Engineer: The target is the addiction module toxin RelE from Candidatus Synechococcus spongiarum: MATGRRLEHSGEFERALQSFAKKDRRLREQVGKVLELRLQQGPGNDPKLQRVEGCPVFKTRIPAQGRGKRGGARVIYYCDHERLLPLFIYIKSKKENTNREDIGQIRNALQAAGLWPE

The starting binder is a nanobody: QVQLQESGGGLVQPGGSLRLSCAASGLTSSNRYIGWFRQAPGKEREFVAMINVGHGVTDYADSVKGRFTISRDNGKNTVYLQMDSLKPEDTAVYYCAALRRGSWFYDRPESYASWGQGTQVTVSS

Computed backbone of the complex, before any changes:
């Protein structure tokens, strides 16, 4: 139906994306394209994140830019039937996986949105 | 549903200042991005600044960073664009707009669904 999942926006994610996009001006476009697909189709085969109390939190890859050898970015997002909420972004070449501090930030974001189980 | 009305345009000398206002009504939580765009004669609309009126994050076009400041009225649906150190190249019709629900790209005019009628800013050299 045309009235599917809502895209929600967090200030912390937006600030982080703006910071990374300073060095890669196409990054926002590429993040947006991927997340719009997930908004319409759901998480698909994106890996589900562990240690988030079973919340439907997933990781998606953002394609590498142009001709460079840069690693792509990764976006961590919450997605259920009602909403998609981007939570966290990092660059693959600088970080392989999320650490305990990142999980804490993700938990705090989910709590602020009322999505973390009590 | 969202209605937008700009005000505060006018004629100003180079180096001067002007503050534009955008009165918005009908906003919901899903329509929290308000952007300013401008259009000079013979040119396409270009992004100037945006603010999310919920969480307060802003962004600016490179051409106005450090000179323009977007802000919001506490408790009201009014967004301001403070324009300092104005230059002749800032001459344009300035529009405020509300981002379309579900859109991601706040720096693209086509991502906006509701537009004001515009206010003229003229910087005479």
């Amino acid at each position: 139906m045309a009235t599917g999942r809502r895209l929600e926006h967090s200030g912390e994610f937006e600030r982080a994306l703006q910071s990374f996009a300073k060095k890669d001006r196409r990054l926002r476009e590429q993040v947006g394209k991927v997340l719009e697909l997930r908004l319409q189709q759901g998480p698909g085969n994106d890996p589900k994140l562990q240690r988030v109390e079973g919340c439907p939190v997933f990781k998606t890859r953002i394609p590498a830019q142009g001709r460079g050898k840069r690693g792509g970015a990764r976006v961590i997002y919450y997605c259920d039937h009602e909403r998609l909420l981007p939570l966290f972004i990092y660059i693959k070449s600088k970080k392989e996986n999320t650490n305990r501090e990142d999980i804490g930030q993700i938990r705090n974001a989910l709590q602020a949105a009322g999505l973390w189980p009590e | 549903q969202v209605q937008l009305q700009e005000s505060g345009g006018g004629l100003v000398q180079p180096g001067g200042s002007l503050r534009l206002s955008c009165a918005a009504s009908g906003l919901t939580s899903s329509n929290r991005y308000i952007g300013w765009f401008r259009q000079a004669p013979g040119k396409e609309r270009e992004f100037v600044a945006m603010i999310n009126v919920g969480h307060g994050v802003t962004d600016y076009a490179d051409s106005v960073k450090g000179r323009f400041t977007i802000s919001r009225d506490n408790g009201k649906n009014t967004v301001y664009l403070q324009m300092d150190s104005l230059k002749p190249e800032d001459t344009a019709v300035y529009y405020c707009a509300a981002l379309r629900r579900g859109s991601w790209f706040y720096d693209r005019p086509e991502s906006y669904a509701s537009w004001g009628q515009g206010t003229q800013v003229t910087v005479s050299s």

How does it sit?

Analyst: Its three binding loops meet two target helices and the loop from Arg5 to Ser10. In CDR3, Trp104 nestles among target residues including Phe13, Leu17 and Leu35, while Phe105 and Tyr106 lie against the helices. His55 and Val57 of CDR2 cover the area around target Gly11, and Tyr33 of CDR1 hydrogen-bonds to target Glu14. Numbering is sequential along each chain. All structures and effects on binding here are computed, not measured.

Engineer: What happens with aspartate in place of Ser103 and glutamate in place of Phe105, both in CDR3?

Analyst: Predicted affinity decreases. Ser103 only grazes the target, but Phe105 rests on target Glu29 and Gly32, where an acid might be repelled. The variant has no reliable pose, and this step cannot separate the two replacements.

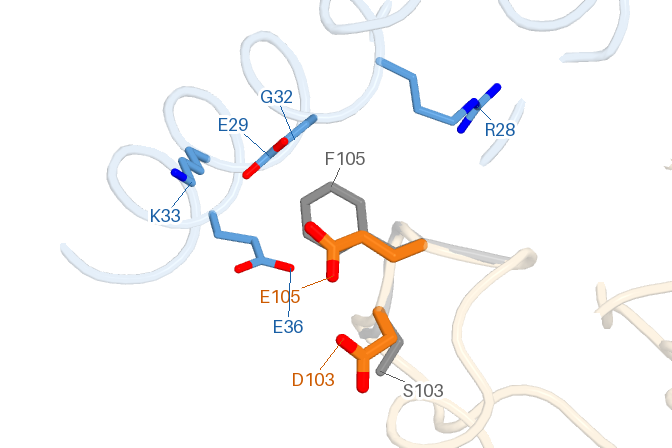
Aspartate in place of Ser103 and glutamate in place of Phe105, overlaid on the earlier pose, with old side chains gray, new ones orange, and target residues including Glu29 and Gly32 blue. In every panel, a dashed line is a polar contact in that particular model; the text follows the consensus of the predictions, so the two can differ.

Engineer: And asparagine in place of Gly102, in the same loop?

Analyst: The modelled interaction gets stronger, and this becomes the working design. Glycine hardly reaches target Leu7 and Leu39. Asparagine leans on Leu39 and hydrogen-bonds to the target backbone at Arg5 and Leu7, so its amide plausibly secures that exposed loop.

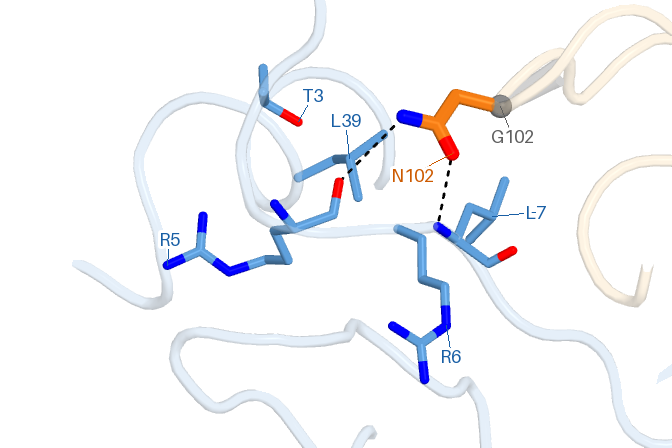
Asparagine in place of Gly102, with target Arg5, Leu7 and Leu39.

Engineer: What about asparagine in place of Ser103?

Analyst: Predicted affinity is about the same, so serine stays. Both side chains merely brush target His9. Elsewhere, binder His55 and Arg101 gain contacts while Trp104 loses its hold on target Arg28, changes that may cancel.

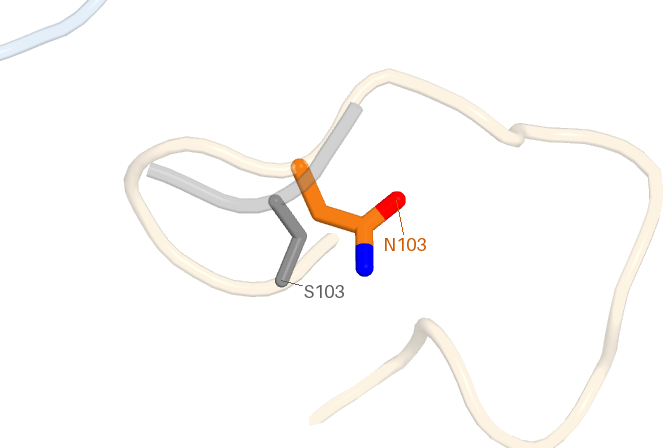
Asparagine in place of Ser103, with no target residue near enough to draw.

Engineer: In CDR1, what does threonine in place of Ser30 do?

Analyst: It makes no appreciable difference in silico and is not kept. Either residue just skims target Arg6, so the added methyl group appears to find little to do.

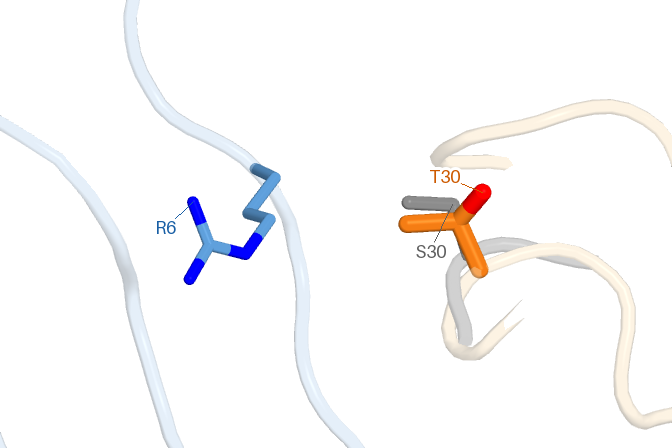
Threonine in place of Ser30, beside target Arg6.

Engineer: How does phenylalanine in place of Trp104 fare?

Analyst: It is predicted to bind more tightly and joins the working design. Tryptophan touches target Phe13, Leu17, Val31, Gly32 and Leu35, and hydrogen-bonds to the Arg28 backbone. Phenylalanine sits against target Leu7, Gly32, Leu35 and Pro86, with its own backbone bonding to Arg28. Binder His55 and Arg101 also gain contacts. The smaller ring may settle more easily into this largely hydrophobic pocket.

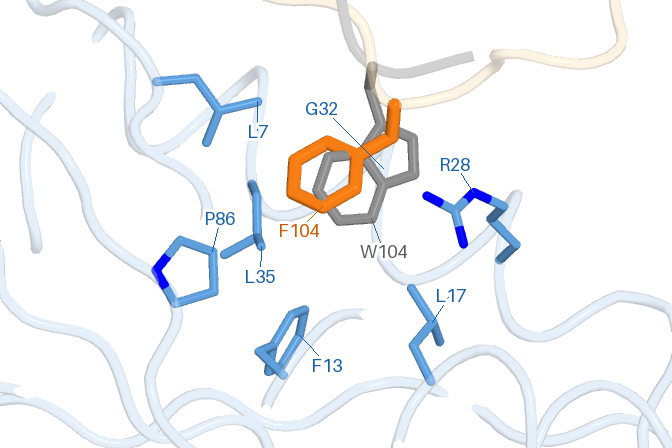
Phenylalanine in place of Trp104, among target Leu7, Phe13, Gly32, Leu35 and Pro86.

Engineer: And valine in place of Asn31, in CDR1?

Analyst: Predicted affinity decreases sharply. Neither residue has a steady target contact, and binder Arg32 even gains one with target His9, so the contacts do not explain the loss.

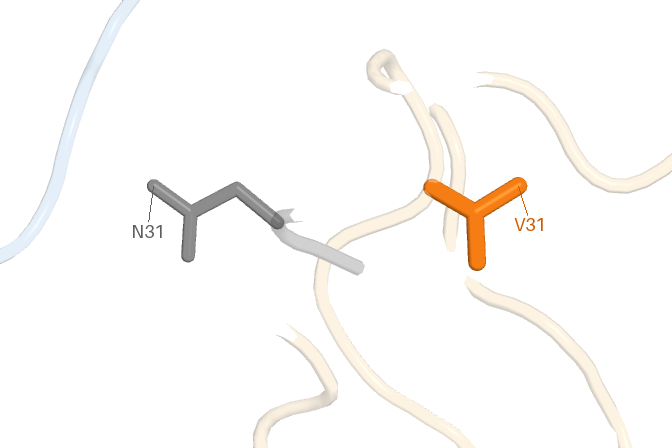
Valine in place of Asn31, with the old binder overlaid on the new pose and no target residue in drawing range.

Engineer: What comes of phenylalanine in place of Val57?

Analyst: It underperforms the working design in silico. Valine fits against target Gly11, Glu14 and Arg15. The ring trades Gly11 for Gln18, and neighbouring binder His55 loses touch with target His9 and Glu14. A compact side chain may allow a closer approach to the start of this helix.

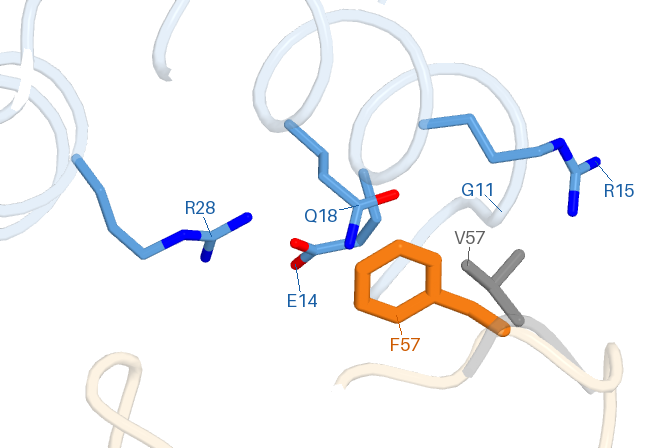
Phenylalanine in place of Val57, with target Gly11, Glu14, Arg15 and Gln18.

Engineer: Staying in CDR2, what about asparagine in place of His55?

Analyst: The modelled interaction gets much weaker. Histidine spreads across target His9, Ser10, Gly11 and Glu14, whereas asparagine only grazes Ser10 and Gly11. Binder Tyr33 and Phe104 also lose hydrogen bonds. The flat ring seems to supply a contact surface that a small amide cannot.

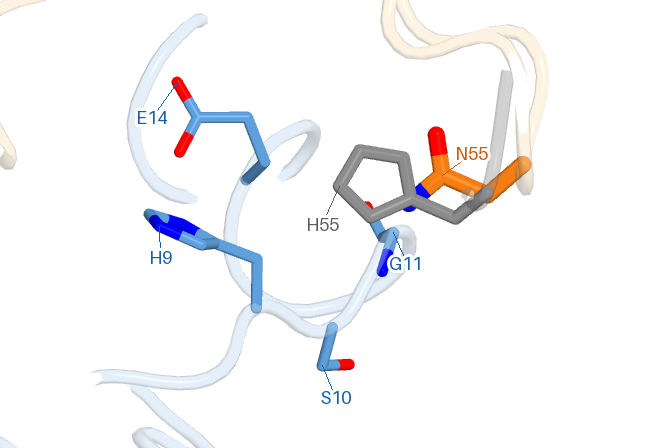
Asparagine in place of His55, with target His9, Ser10, Gly11 and Glu14.

Engineer: What does proline in place of Ser103 give?

Analyst: This step is predicted to weaken binding. Proline makes fuller contact than serine with target Leu7 and His9, and its backbone bonds to target Arg28. However, binder Tyr33 and His55 both come away from His9. Stiffening CDR3 may cost the other loops more than it gains locally.

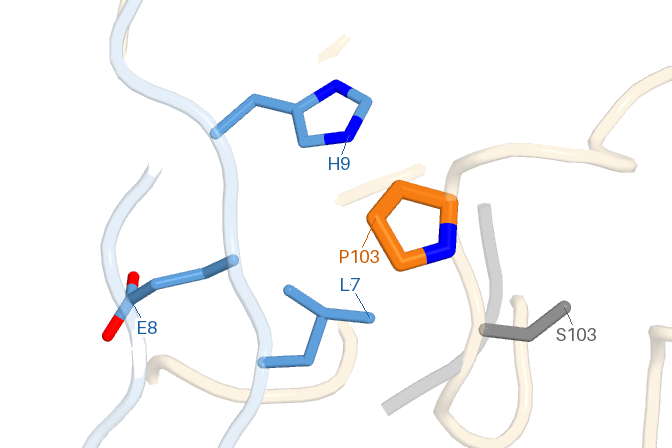
Proline in place of Ser103, near target Leu7, Glu8 and His9, with the old binder overlaid on the new pose.

Engineer: And aspartate in place of Ser103, this time alone?

Analyst: Predicted affinity is essentially unchanged, and serine remains. Aspartate scarcely meets target Leu7, while binder Arg101 and Phe104 shed some contact. This points to glutamate at binder position 105 as the likelier problem in the first step, though the surrounding design has changed since.

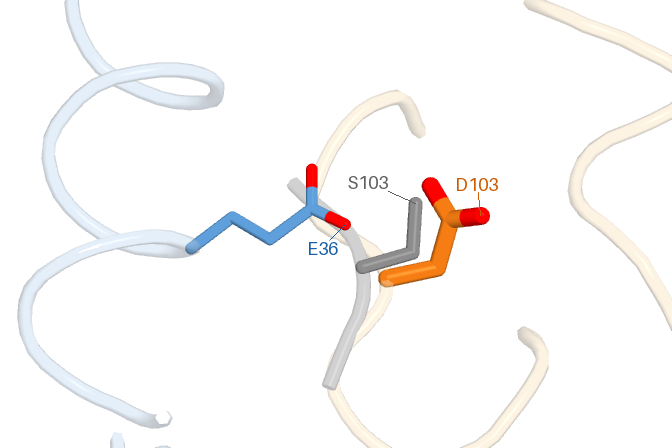
Aspartate in place of Ser103, with target Glu36.

Engineer: How about lysine in place of Tyr33?

Analyst: It is predicted to bind far more weakly. Tyrosine lies against target His9 and Glu14 and hydrogen-bonds to the latter. Lysine forms a salt bridge with Glu14, but gives up His9, and binder His55, Arg101 and Asn102 lose some packing. The new charge pair apparently cannot make up for the wider disturbance.

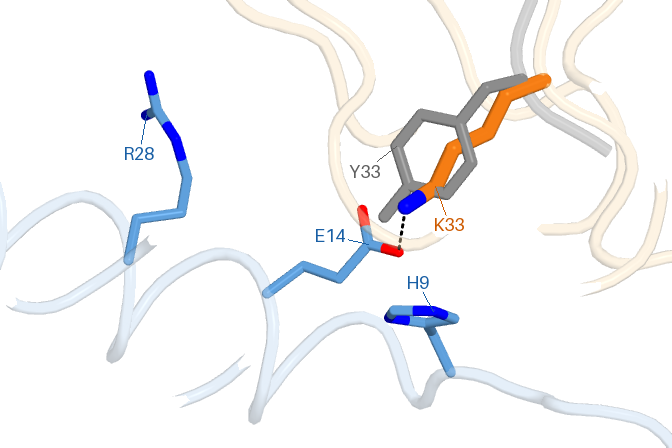
Lysine in place of Tyr33, with target His9, Glu14 and Arg28.

Engineer: What if threonine in place of Asn31 comes with glutamate in place of Val57?

Analyst: Predicted affinity decreases greatly. Binder position 31 still has no steady partner. Glutamate leaves valine's patch on target Glu14 and Arg15 for Ser10 and the Gly11 backbone. The whole pose shifts, and binder Tyr33 loses its bond to Glu14. Either replacement, or both, could be responsible.

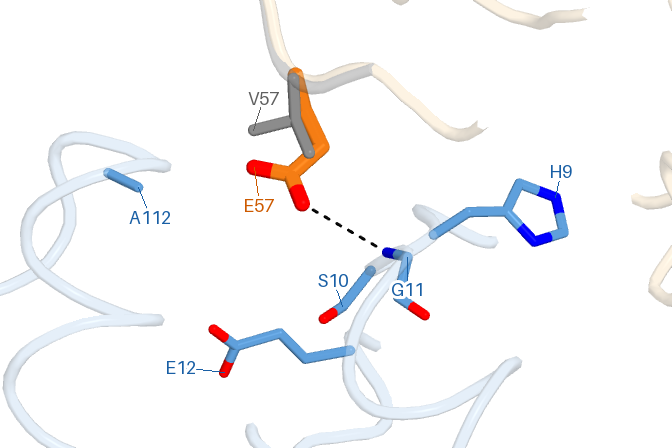
Glutamate in place of Val57, near target Ser10, Gly11 and Glu12, with the old binder overlaid on the new pose.

Engineer: And arginine in place of Tyr33?

Analyst: It underperforms by a wide margin in silico. Arginine touches and hydrogen-bonds to target His9 but lacks tyrosine's contact with Glu14. Although binder Phe105 and Tyr106 gain contacts, His55, Arg101 and Asn102 suffer the same losses as with lysine. A long, positive side chain seems poorly suited here.

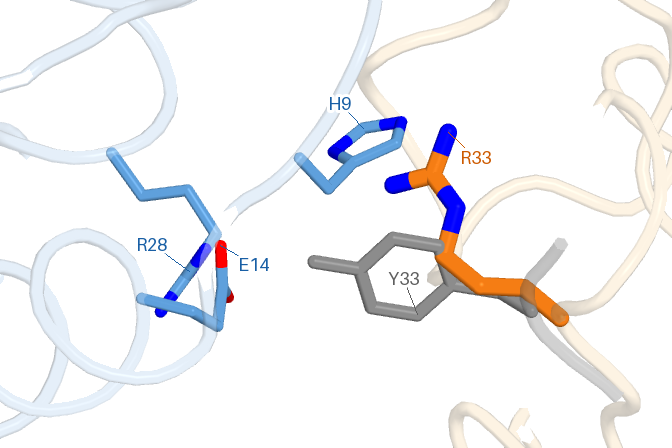
Arginine in place of Tyr33, with target His9, Glu14 and Arg28.

Engineer: Further along CDR3, what does glutamine in place of Arg108 do?

Analyst: The modelled interaction gets weaker. Arginine forms a salt bridge with target Glu29, while the shorter, neutral glutamine finds no lasting contact. Losing that charge pair is the likely cause.

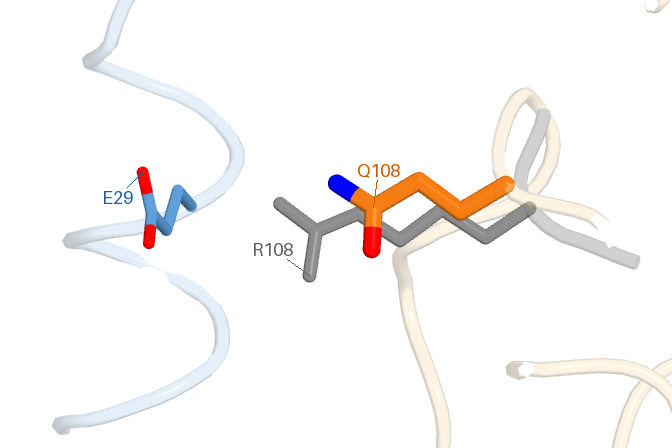
Glutamine in place of Arg108, with target Glu29.

Engineer: What about isoleucine in place of Tyr106?

Analyst: That is predicted to weaken binding severely. Tyrosine hydrogen-bonds to target Gln18 and rests against Arg28. Isoleucine has neither the hydroxyl nor the flat ring, which may be why, but its pose is too uncertain to describe.

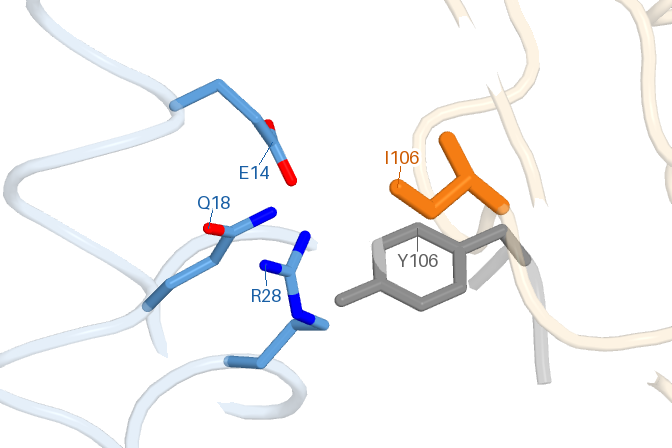
Isoleucine in place of Tyr106, with target Glu14, Gln18 and Arg28.

Engineer: How do asparagine in place of Tyr33 and isoleucine in place of Asn102 fare together?

Analyst: Predicted affinity increases, and both enter the working design. Asn33 only brushes target His9, giving up the bond to Glu14. Ile102 keeps target Leu39, a suitably hydrophobic partner, but loses asparagine's bonds to the target backbone. Meanwhile binder Arg101 pairs backbone to backbone with target Leu7, and the backbone bond of binder Phe104 moves from target Arg28 to Glu36. This reseating of CDR3 may explain the gain, but neither replacement can be credited alone.

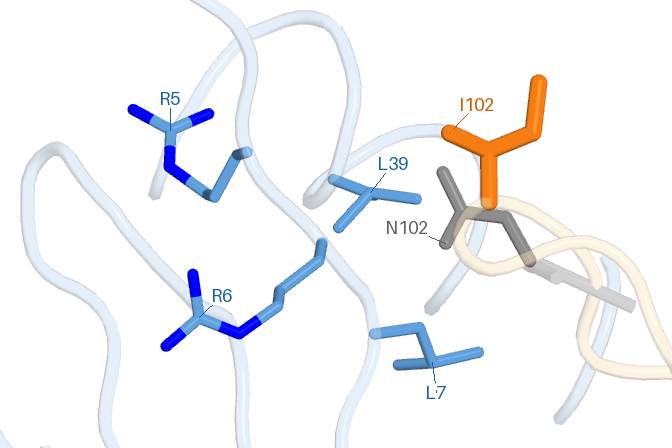
Isoleucine in place of Asn102, with target Arg5, Arg6, Leu7 and Leu39.

Engineer: And tyrosine in place of Phe105?

Analyst: It is predicted to bind much more weakly. Phenylalanine lies along target Glu29, Gly32, Lys33 and Glu36. Tyrosine hydrogen-bonds to the Lys33 backbone but stays packed only against Glu29 and Gly32. Accommodating the hydroxyl may pull the ring out of its close fit.

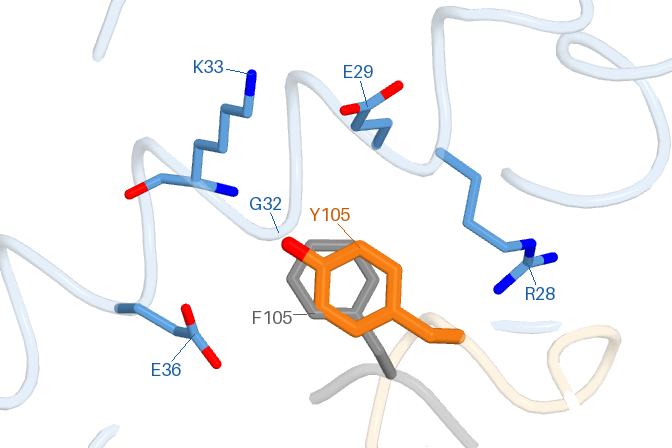
Tyrosine in place of Phe105, with target Glu29, Gly32, Lys33 and Glu36.

Engineer: Which design comes out best overall?

Analyst: The one with asparagine in place of Tyr33, isoleucine in place of Gly102 and phenylalanine in place of Trp104. It far outperforms the start in silico, and its interface is confidently predicted. Its sequence is: QVQLQESGGGLVQPGGSLRLSCAASGLTSSNRNIGWFRQAPGKEREFVAMINVGHGVTDYADSVKGRFTISRDNGKNTVYLQMDSLKPEDTAVYYCAALRRISFFYDRPESYASWGQGTQVTVSS

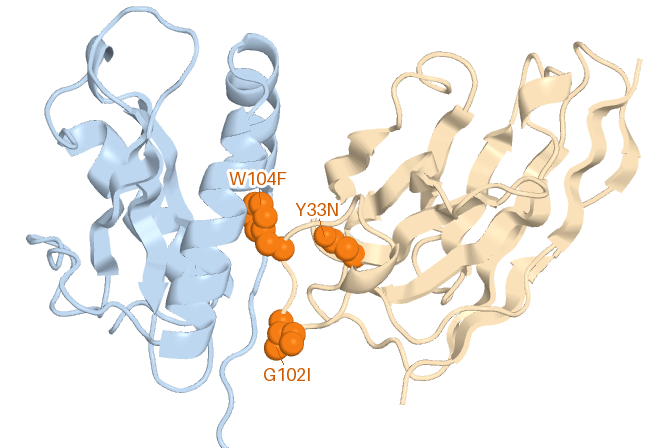
The whole final complex, with the target pale blue, the binder pale orange and the side chains that differ from the start as orange spheres.

Engineer: So what does this target want from a binder?

Analyst: The predictions favor an aromatic core in CDR3. Phe104 fills the pocket lined by target Leu7, Phe13, Leu17, Val31 and Leu35. Phe105 lies over target Gly32, and Tyr106 hydrogen-bonds to target Glu14, Gln18 and Arg28. Around that core, Arg108 supplies a positive charge for target Glu29, Ile102 meets target Leu39, and the Arg101 backbone holds the target's loop.

In CDR2, they favor the His55 ring and the compact Val57 around target Gly11. In CDR1, Asn31 is worth keeping and ends up bonded to the backbone of target His9, while a small, neutral Asn33 works at least alongside Ile102. Binder positions 30 and 103 tolerate the small polar replacements tried, without predicted gain.

The predictions argue against long positive side chains at binder position 33, valine at 31, a small amide at 55, a bulky ring at 57 and proline at 103. They also disfavor a hydroxyl, and probably an acid, at 105, and giving up the tyrosine at 106 or the charge at 108.